Client: The target is a RelE/StbE replicon stabilization toxin from Alphaproteobacteria, possibly just one domain of it: MKVIFSNVARRGLKRMPVTDRVAIVSKLERFAADGTGDVIKLVGEPRFRLRHGVWRAVFELVDDVYVVRIAHRKDIYR

The starting binder is a nanobody, numbered sequentially along its chain: EVQLVESGGGLVQAGGSLRLFCAASGFTVSNYGIAWLRQAPGKRREWVALIRLDGGTYYADSVKDRFTISRDNAKNTVSLQMNSLKPEDTAIYFCARMEPNRPPLWGQGTQVTVSS

Structure prediction before any mutation:
């Protein structure tokens, strides 16, 4: 599976420190490879949330890992 | 030859149960994340269940607490136990091996039909 970023998710990556950006992308790629990581299924929607420190990535799992948004935990639900 | 083959589909009455199997050839199933997906007529394919490499599991909300994904390493299979089946569970069910940086390896699918 590939990791694909929406425009919103790409803007979220740019706001992150470089070390966190590299790490969260790597964690998303590992999930796409074998399903592992600090990931939960979100209740009431067909989406997952991956955690890296204070950062959160929300994604859908269809044929690929489609990342909808990435933000600091304080901002992820706005 | 590397492949996945689904089996165990069929016709069942609402409230009934079925167990699907996904048999792997040419690779060891425990080395990969394995998912079940389904496609109903006129609908997009949707994921149903996922078993991680480390054995953790995820379920779609619509099947949680009714379906159970499990792995049998001795038989090199993944299975989907489906209980309390509903007409909306009617679909072709596929198993898929997760792949780094390329599309999942798909099986051919098995039909599940749930009648009222």
């Amino acid at each position: 599976m590939k990791v694909i970023f929406s425009n919103v998710a790409r803007r979220g990556l740019k706001r992150m420190p470089v070390t966190d950006r590299v790490a969260i992308v790597s964690k998303l790629e590992r999930f796409a490879a074998d399903g592992t990581g600090d990931v939960i299924k979100l209740v009431g929607e067909p989406r997952f949330r991956l955690r890296h420190g204070v950062w959160r990535a929300v994604f859908e799992l269809v044929d690929d890992v489609y990342v909808v948004r990435i933000a600091h935990r304080k901002d992820i639900y706005r | 030859e590397v492949q996945l083959v689904e089996s165990g589909g069929g016709l069942v009455q609402a409230g009934g149960s079925l167990r699907l199997f996904c048999a792997a050839s040419g690779f060891t199933v425990s080395n990969y994340g394995i998912a079940w997906l389904r496609q109903a007529p006129g609908k997009r394919r949707e994921w149903v269940a996922l078993i991680r490499l480390d054995g953790g599991t995820y379920y779609a909300d619509s099947v949680k607490d009714r379906f159970t994904i499990s792995r049998d390493n001795a038989k090199n299979t993944v299975s989907l136990q489906m209980n309390s089946l509903k007409p909306e569970d009617t679909a072709i069910y596929f198993c898929a091996r997760m792949e780094p940086n390329r599309p999942p390896l798909w099986g051919q699918g098995t039909q599940v039909t749930v009648s009222s």

Where do they meet?

Consultant: Mainly along the target's Phe31 to Lys41, which runs from a helix through a loop into a strand. The binder's CDR2 lies on this stretch, while CDR3 reaches the target's N-terminal Met1. In the binder's framework, Trp47 rests on the target's Lys41, Phe48 and Leu61, and Asp61 forms a salt bridge with Lys41. All structures and binding effects here are computer predictions, not laboratory measurements.

Client: The first step is Glu99Gln in CDR3. The glutamate's backbone hydrogen-bonds to that of the target's Met1. What happens?

Consultant: Predicted affinity falls, and the model cannot place the binder reliably. Glutamine keeps the same backbone groups, so that bond does not explain the loss. The starting design remains the current lead.

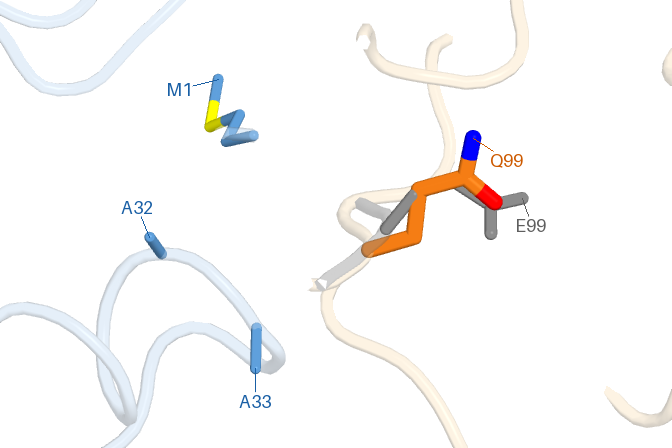
Glu99Gln near the target's Met1, Ala32 and Ala33, with the old side chain gray, the new one orange and target residues blue. Here and below, any dashes link polar atoms that lie close in one sampled model; the text goes by what most predictions agree on, which may be fewer bonds.

Client: What about Leu53Asn in CDR2? The leucine lies against the target's Asp34, and their backbones share a hydrogen bond.

Consultant: The variant is much less likely to bind, by the model, and its placement is uncertain. A short, polar asparagine may cover Asp34 poorly or favor another loop shape.

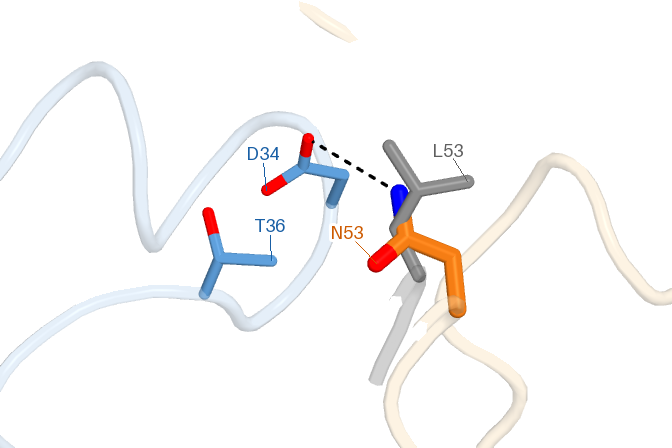
Leu53Asn beside the target's Asp34 and Thr36.

Client: Take Arg52Gln, Tyr58Phe, Glu99Ser and Arg102Gly together. Arg52 hydrogen-bonds to the target backbone at Gly35 and Gly37, Tyr58 does so at Val39, and residues 99 and 102 bond with Met1, backbone to backbone.

Consultant: Predicted affinity falls steeply, with no dependable complex. Phenylalanine lacks tyrosine's hydroxyl and glycine could loosen CDR3, but no single substitution can be blamed.

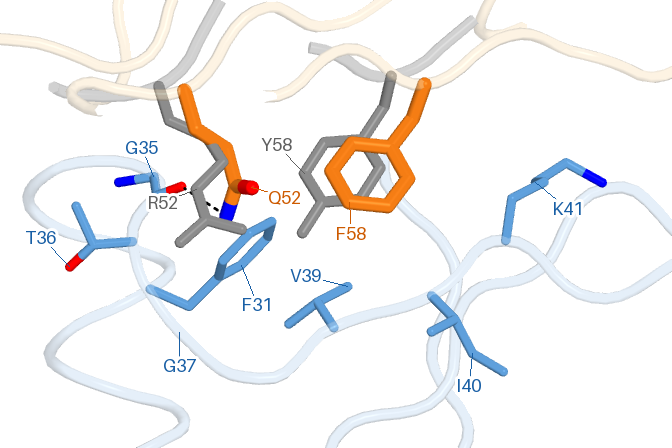
Tyr58Phe and Arg52Gln with the target's Phe31, Gly35 to Gly37 and Val39 to Lys41.

Client: How does Asp54Leu fare? The aspartate rests against the target's Thr36.

Consultant: It is far less likely to bind, by the model, which finds no clear docking position. Leucine removes a polar group from a probably exposed turn, and that may suit neither the turn nor the threonine's hydroxyl.

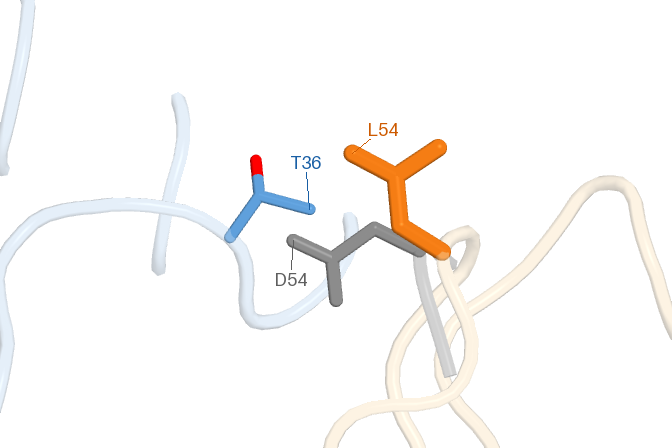
Asp54Leu in an overlay with the target's Thr36.

Client: This step combines Leu50Tyr, Leu53Val, Asp54His and Met98Gly. On the target, Leu50 touches Phe31, Leu53 Asp34, and Asp54 Thr36, while Met98 spans Met1, Ala32, Asp34 and Gly35.

Consultant: There is a large fall in predicted affinity, and the arrangement is unresolved. Tyrosine might crowd Phe31, and glycine gives up methionine's packing surface, but the effects cannot be separated.

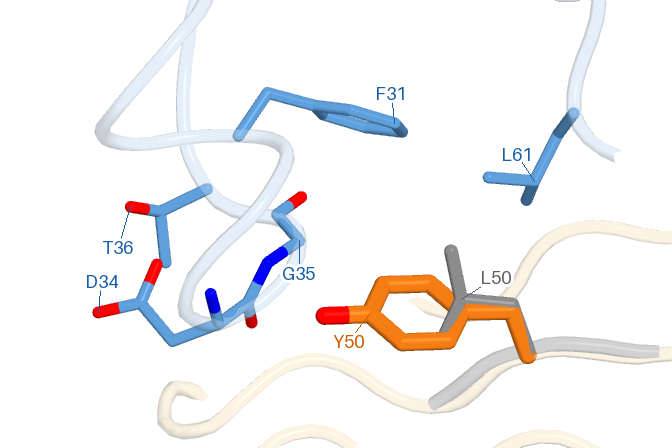
Leu50Tyr overlaid near the target's Phe31, Asp34, Gly35, Thr36 and Leu61.

Client: And Glu99Leu, at the residue whose backbone meets the target's Met1?

Consultant: Predicted affinity falls sharply, leaving no trustworthy geometry. Both neutral replacements tried alone do worse, so glutamate's charge may help this version of CDR3, although its contacts do not show how.

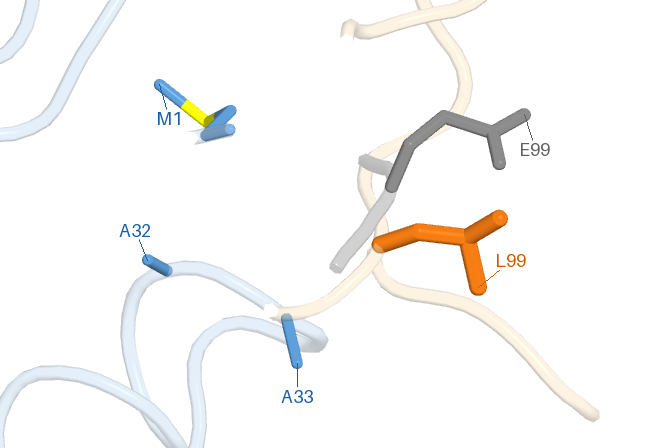
Leu superimposed on Glu99 near the target's Met1, Ala32 and Ala33.

Client: What does Arg52His do? Besides bonding to the target's Gly35 and Gly37, the arginine lies along Gly35 and Thr36.

Consultant: Binding becomes much less likely, by the model, and no convincing complex emerges. Histidine probably cannot reproduce arginine's reach, and its ring may fit awkwardly against this loop.

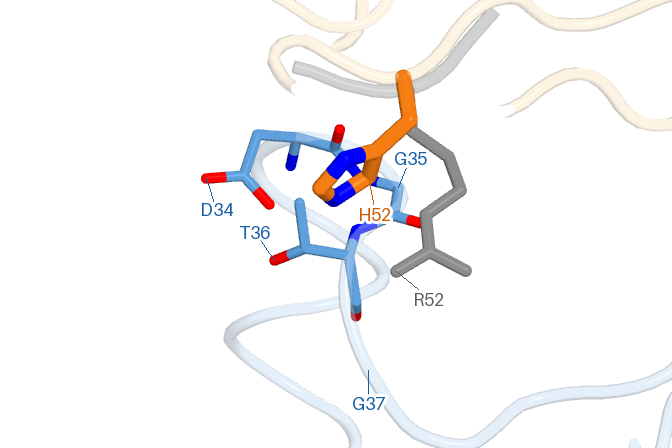
Arg52His overlaid beside the target's Asp34 to Gly37.

Client: Consider Leu53Phe, Met98Tyr, Glu99Lys and Pro104Trp. Leu53 contacts the target's Asp34, and the others all meet its Met1, with Met98 also covering Ala32, Asp34 and Gly35.

Consultant: Predicted affinity falls a long way, and the binder's position is in doubt. The added aromatic bulk could crowd the interface, or the charge reversal could disturb CDR3. This step cannot distinguish the causes.

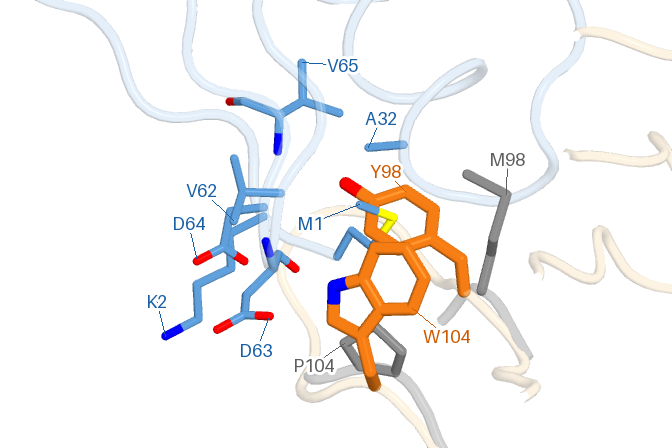
Met98Tyr and Pro104Trp overlaid near the target's Met1, Lys2, Ala32 and Val62 to Val65.

Client: What of Arg102His? The arginine's link to the target's Met1 is between backbones.

Consultant: By the model, this design is far less likely to bind, and it has no reliable placement. Histidine could make the same bond, so the contacts leave the result unexplained.

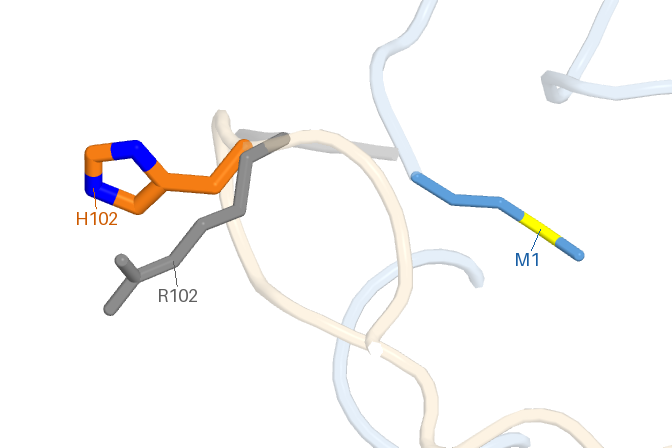
Arg102His next to the target's Met1.

Client: Now Tyr58Trp. The tyrosine nestles against the target's Val39, Ile40 and Phe48 and hydrogen-bonds to Val39's backbone.

Consultant: Predicted affinity falls heavily, without a credible binding mode. Tryptophan is wider and lacks the hydroxyl, so it plausibly spoils both the fit and the bond.

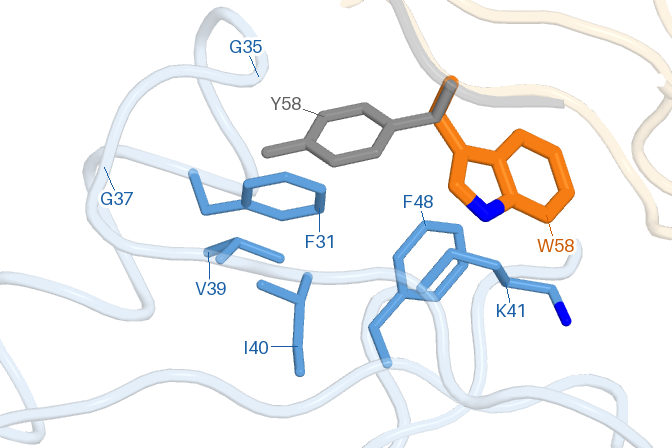
Tyr58Trp overlaid among the target's Phe31, Gly35, Gly37, Val39 to Lys41 and Phe48.

Client: And Arg52Pro, replacing the side chain that bonds to the target's Gly35 and Gly37?

Consultant: Predicted affinity rises, and this becomes the current lead. Pro52 simply sits against Gly35, so arginine's hydrogen bonds prove dispensable. A compact, rigid proline may set the shape of CDR2 and fit close to the glycine in a way that histidine does not.

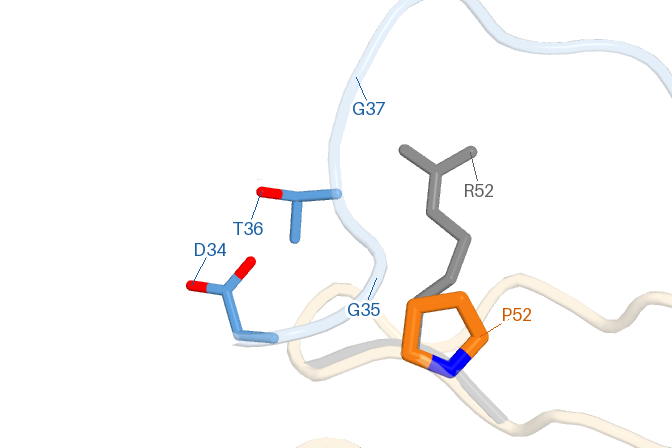
Arg52Pro beside the target's Asp34, Gly35, Thr36 and Gly37.

Client: Building on that, what about Pro100Ile? In the current lead, this proline touches the target's Ala33.

Consultant: The variant is much less likely to bind, by the model, with no settled position on the target. Branched isoleucine may be too bulky here or may change the turn of CDR3.

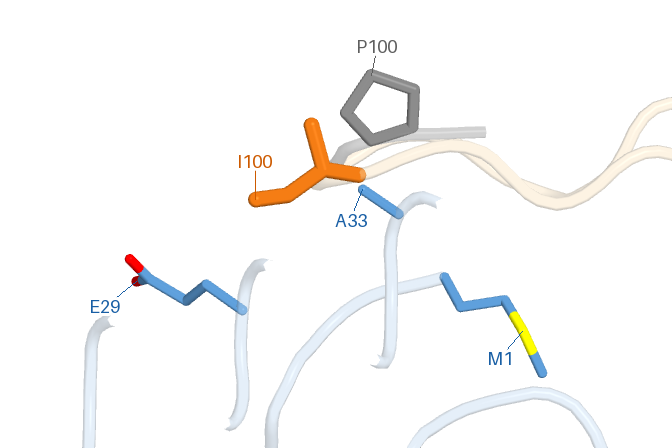
Pro100Ile near the target's Met1, Glu29 and Ala33.

Client: How about Tyr58Leu? The tyrosine now contacts the target's Phe31 as well as Val39, Ile40 and Phe48, and still bonds to Val39.

Consultant: Predicted affinity falls. Leu58 keeps Phe31 and Phe48 but loses Val39 and Ile40, along with the hydrogen bond. Together with the tryptophan result, this suggests that hydrophobicity is not enough, and that tyrosine's shape and hydroxyl suit the site.

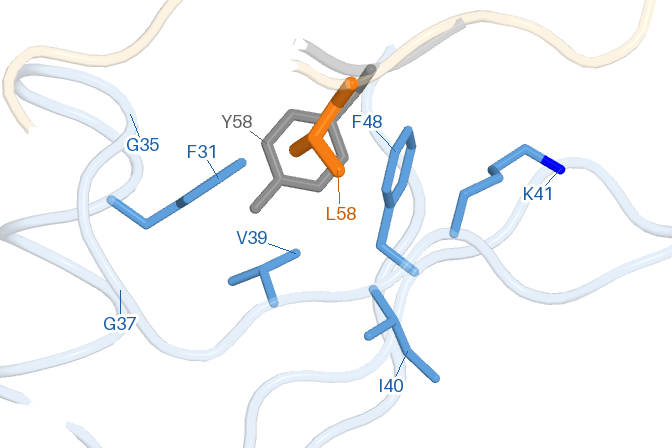
Tyr58Leu among the target's Phe31, Gly35, Gly37, Val39 to Lys41 and Phe48.

Client: Turning to CDR1, what does Gly33Asn do? The binder's glycine only grazes the target's Asp34.

Consultant: It brings a steep fall in predicted affinity and an ill-defined complex. Despite the faint contact, there may be little room for a side chain, or the binder may need glycine's backbone freedom.

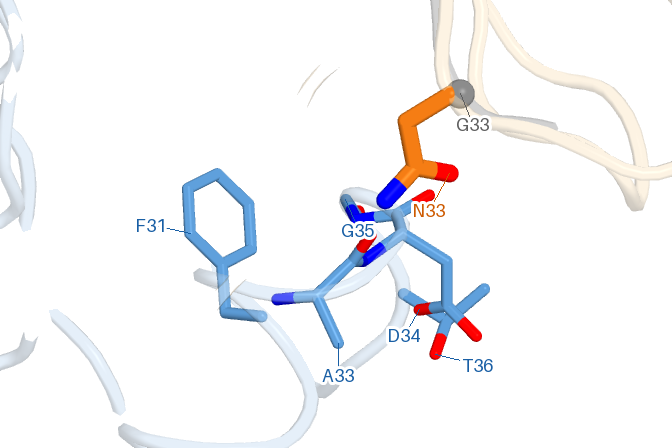
The binder's Gly33Asn overlaid near the target's Phe31 and Ala33 to Thr36.

Client: What about Asp54His by itself, where the aspartate leans on the target's Thr36?

Consultant: This design is more likely to bind, by the model, and takes over as the current lead, keeping Pro52. His54 still touches Thr36, and its backbone now hydrogen-bonds to it. A ring that offers packing while staying polar may suit this spot better than leucine, though leucine was tried alongside Arg52. The gain comes despite the binder's Trp47 losing the target's Leu61, and its Asp61 losing a bond to the target's Glu45 backbone.

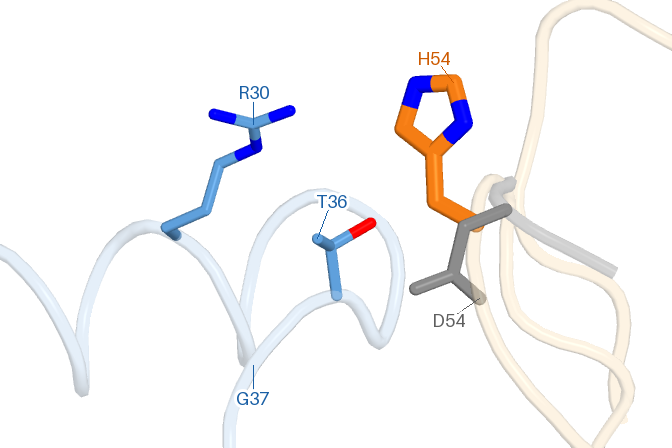
Asp54His near the target's Arg30, Thr36 and Gly37.

Client: And Gly33Arg, at the binder's glycine that brushes the target's Asp34?

Consultant: Predicted affinity falls greatly, and the binder docks differently. Arg33 bonds to the target's Glu45 backbone but lies near the like-charged Lys41. As with asparagine, the original arrangement seems not to accommodate the added side chain.

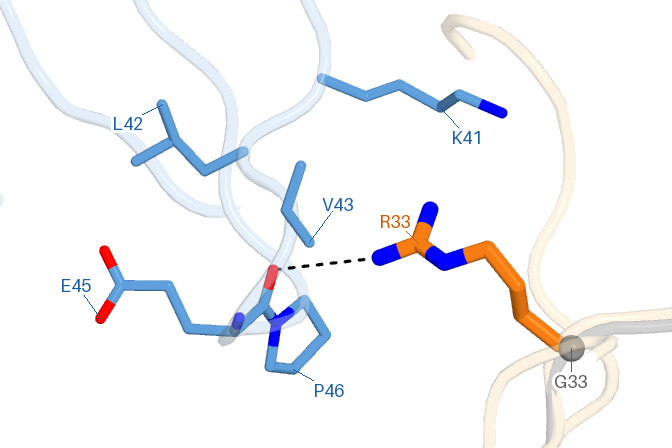
The binder's Gly33Arg overlaid near the target's Lys41, Leu42, Val43, Glu45 and Pro46.

Client: What happens with Leu53Arg? The leucine still has its packing and backbone bond with the target's Asp34.

Consultant: Predicted affinity is essentially unchanged, and the current lead keeps leucine. Arg53 preserves both contacts without forming a salt bridge. Its hydrocarbon stem may stand in for leucine, which the shorter asparagine perhaps could not do in the starting design.

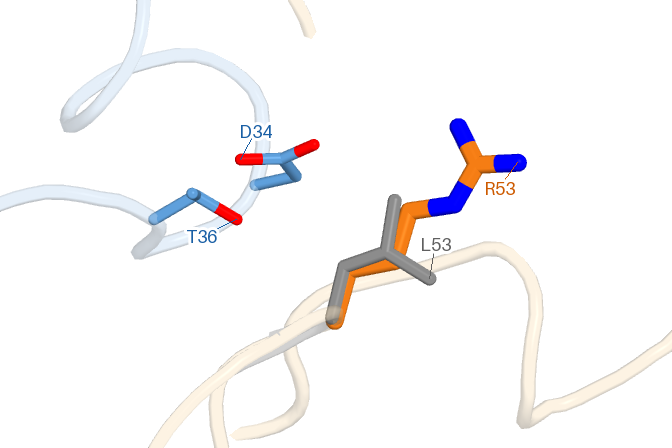
Leu53Arg beside the target's Asp34 and Thr36.

Client: Take Leu53Gln, His54Tyr, Tyr58Leu and Pro104Lys as a group. On the target, the old residues meet Asp34, Thr36, the patch around Val39, and Met1, respectively.

Consultant: The combination is far less likely to bind, by the model, and cannot be positioned with confidence. Tyr58Leu was unfavorable alone and probably contributes, but the share of the others is unknown.

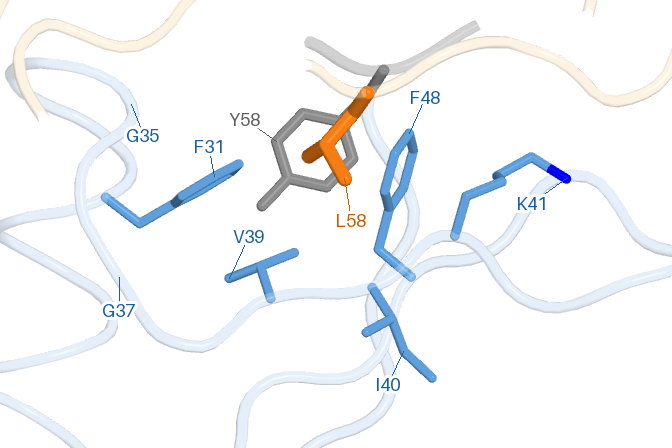
Tyr58Leu with the target's Phe31, Gly35, Gly37, Val39 to Lys41 and Phe48.

Client: What about Glu99Gln, Pro100Ala, Asn101Gln and Arg102Gln together? Pro100 rests on the target's Ala33, and the others make backbone bonds with its Met1.

Consultant: Predicted affinity rises, making this the current lead. The glutamines all keep the backbone bonds to Met1, and Gln99 adds a backbone bond with the target's Ala33. Ala100 only skims Met1 and Ala33, while the binder's Trp47 regains the target's Leu61.

Glu99Gln alone was unfavorable in the starting design, so its effect appears to depend on its surroundings. Removing Glu99 and Arg102 together preserves the loop's net charge, and the new sequence may present its backbone better. No single substitution can take the credit.

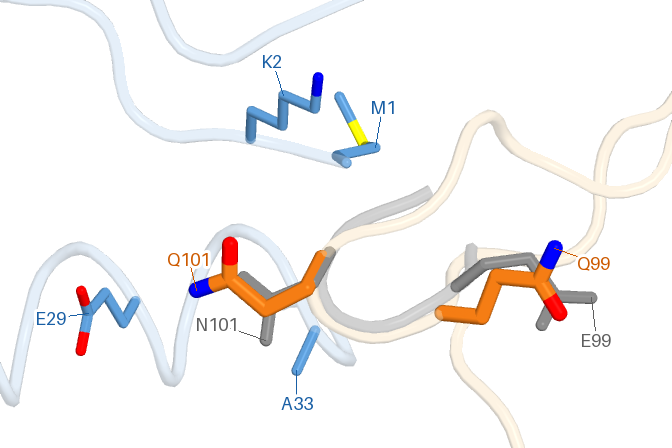
Glu99Gln and Asn101Gln near the target's Met1, Lys2, Glu29 and Ala33.

Client: Which design comes out best overall?

Consultant: That last one, carrying Arg52Pro, Asp54His, Glu99Gln, Pro100Ala, Asn101Gln and Arg102Gln. Its predicted affinity is far above the starting design's, and the model is confident about its interface. Its sequence is: EVQLVESGGGLVQAGGSLRLFCAASGFTVSNYGIAWLRQAPGKRREWVALIPLHGGTYYADSVKDRFTISRDNAKNTVSLQMNSLKPEDTAIYFCARMQAQQPPLWGQGTQVTVSS

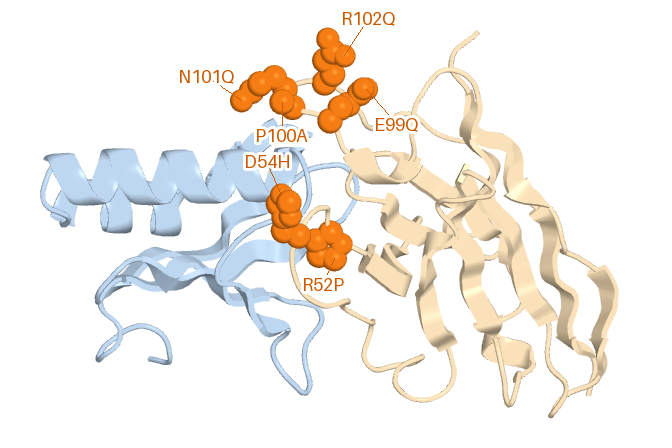
The whole final complex, with the target pale blue, the binder pale orange and the side chains that differ from the start as orange spheres.

Client: So what does this target want from a binder?

Consultant: The predictions favor a close fit to its exposed backbone, supported by hydrophobic packing. Against the target's Asp34 to Thr36, they favor a compact proline at binder position 52, a side chain with some hydrocarbon length at 53, leucine or arginine, and a polar histidine ring at 54. Tyrosine is preferred at 58, where it covers the target's Val39, Ile40 and Phe48 and bonds to the strand's backbone.

At the target's Met1 and Ala33, they favor CDR3 backbone bonds, best presented here by glutamines at 99, 101 and 102 with alanine at 100, taken as a set. The binder's Trp47, Leu50, Met98 and Pro104 supply nonpolar packing, and its Asp61 pairs with the target's Lys41, though none of these was tested alone.

The predictions argue against enlarging the binder's Gly33 or replacing Tyr58, and against histidine at 52, asparagine at 53 or leucine at 54. They also discourage isolated substitutions at 99, 100 and 102, where the loop seems to work as a unit.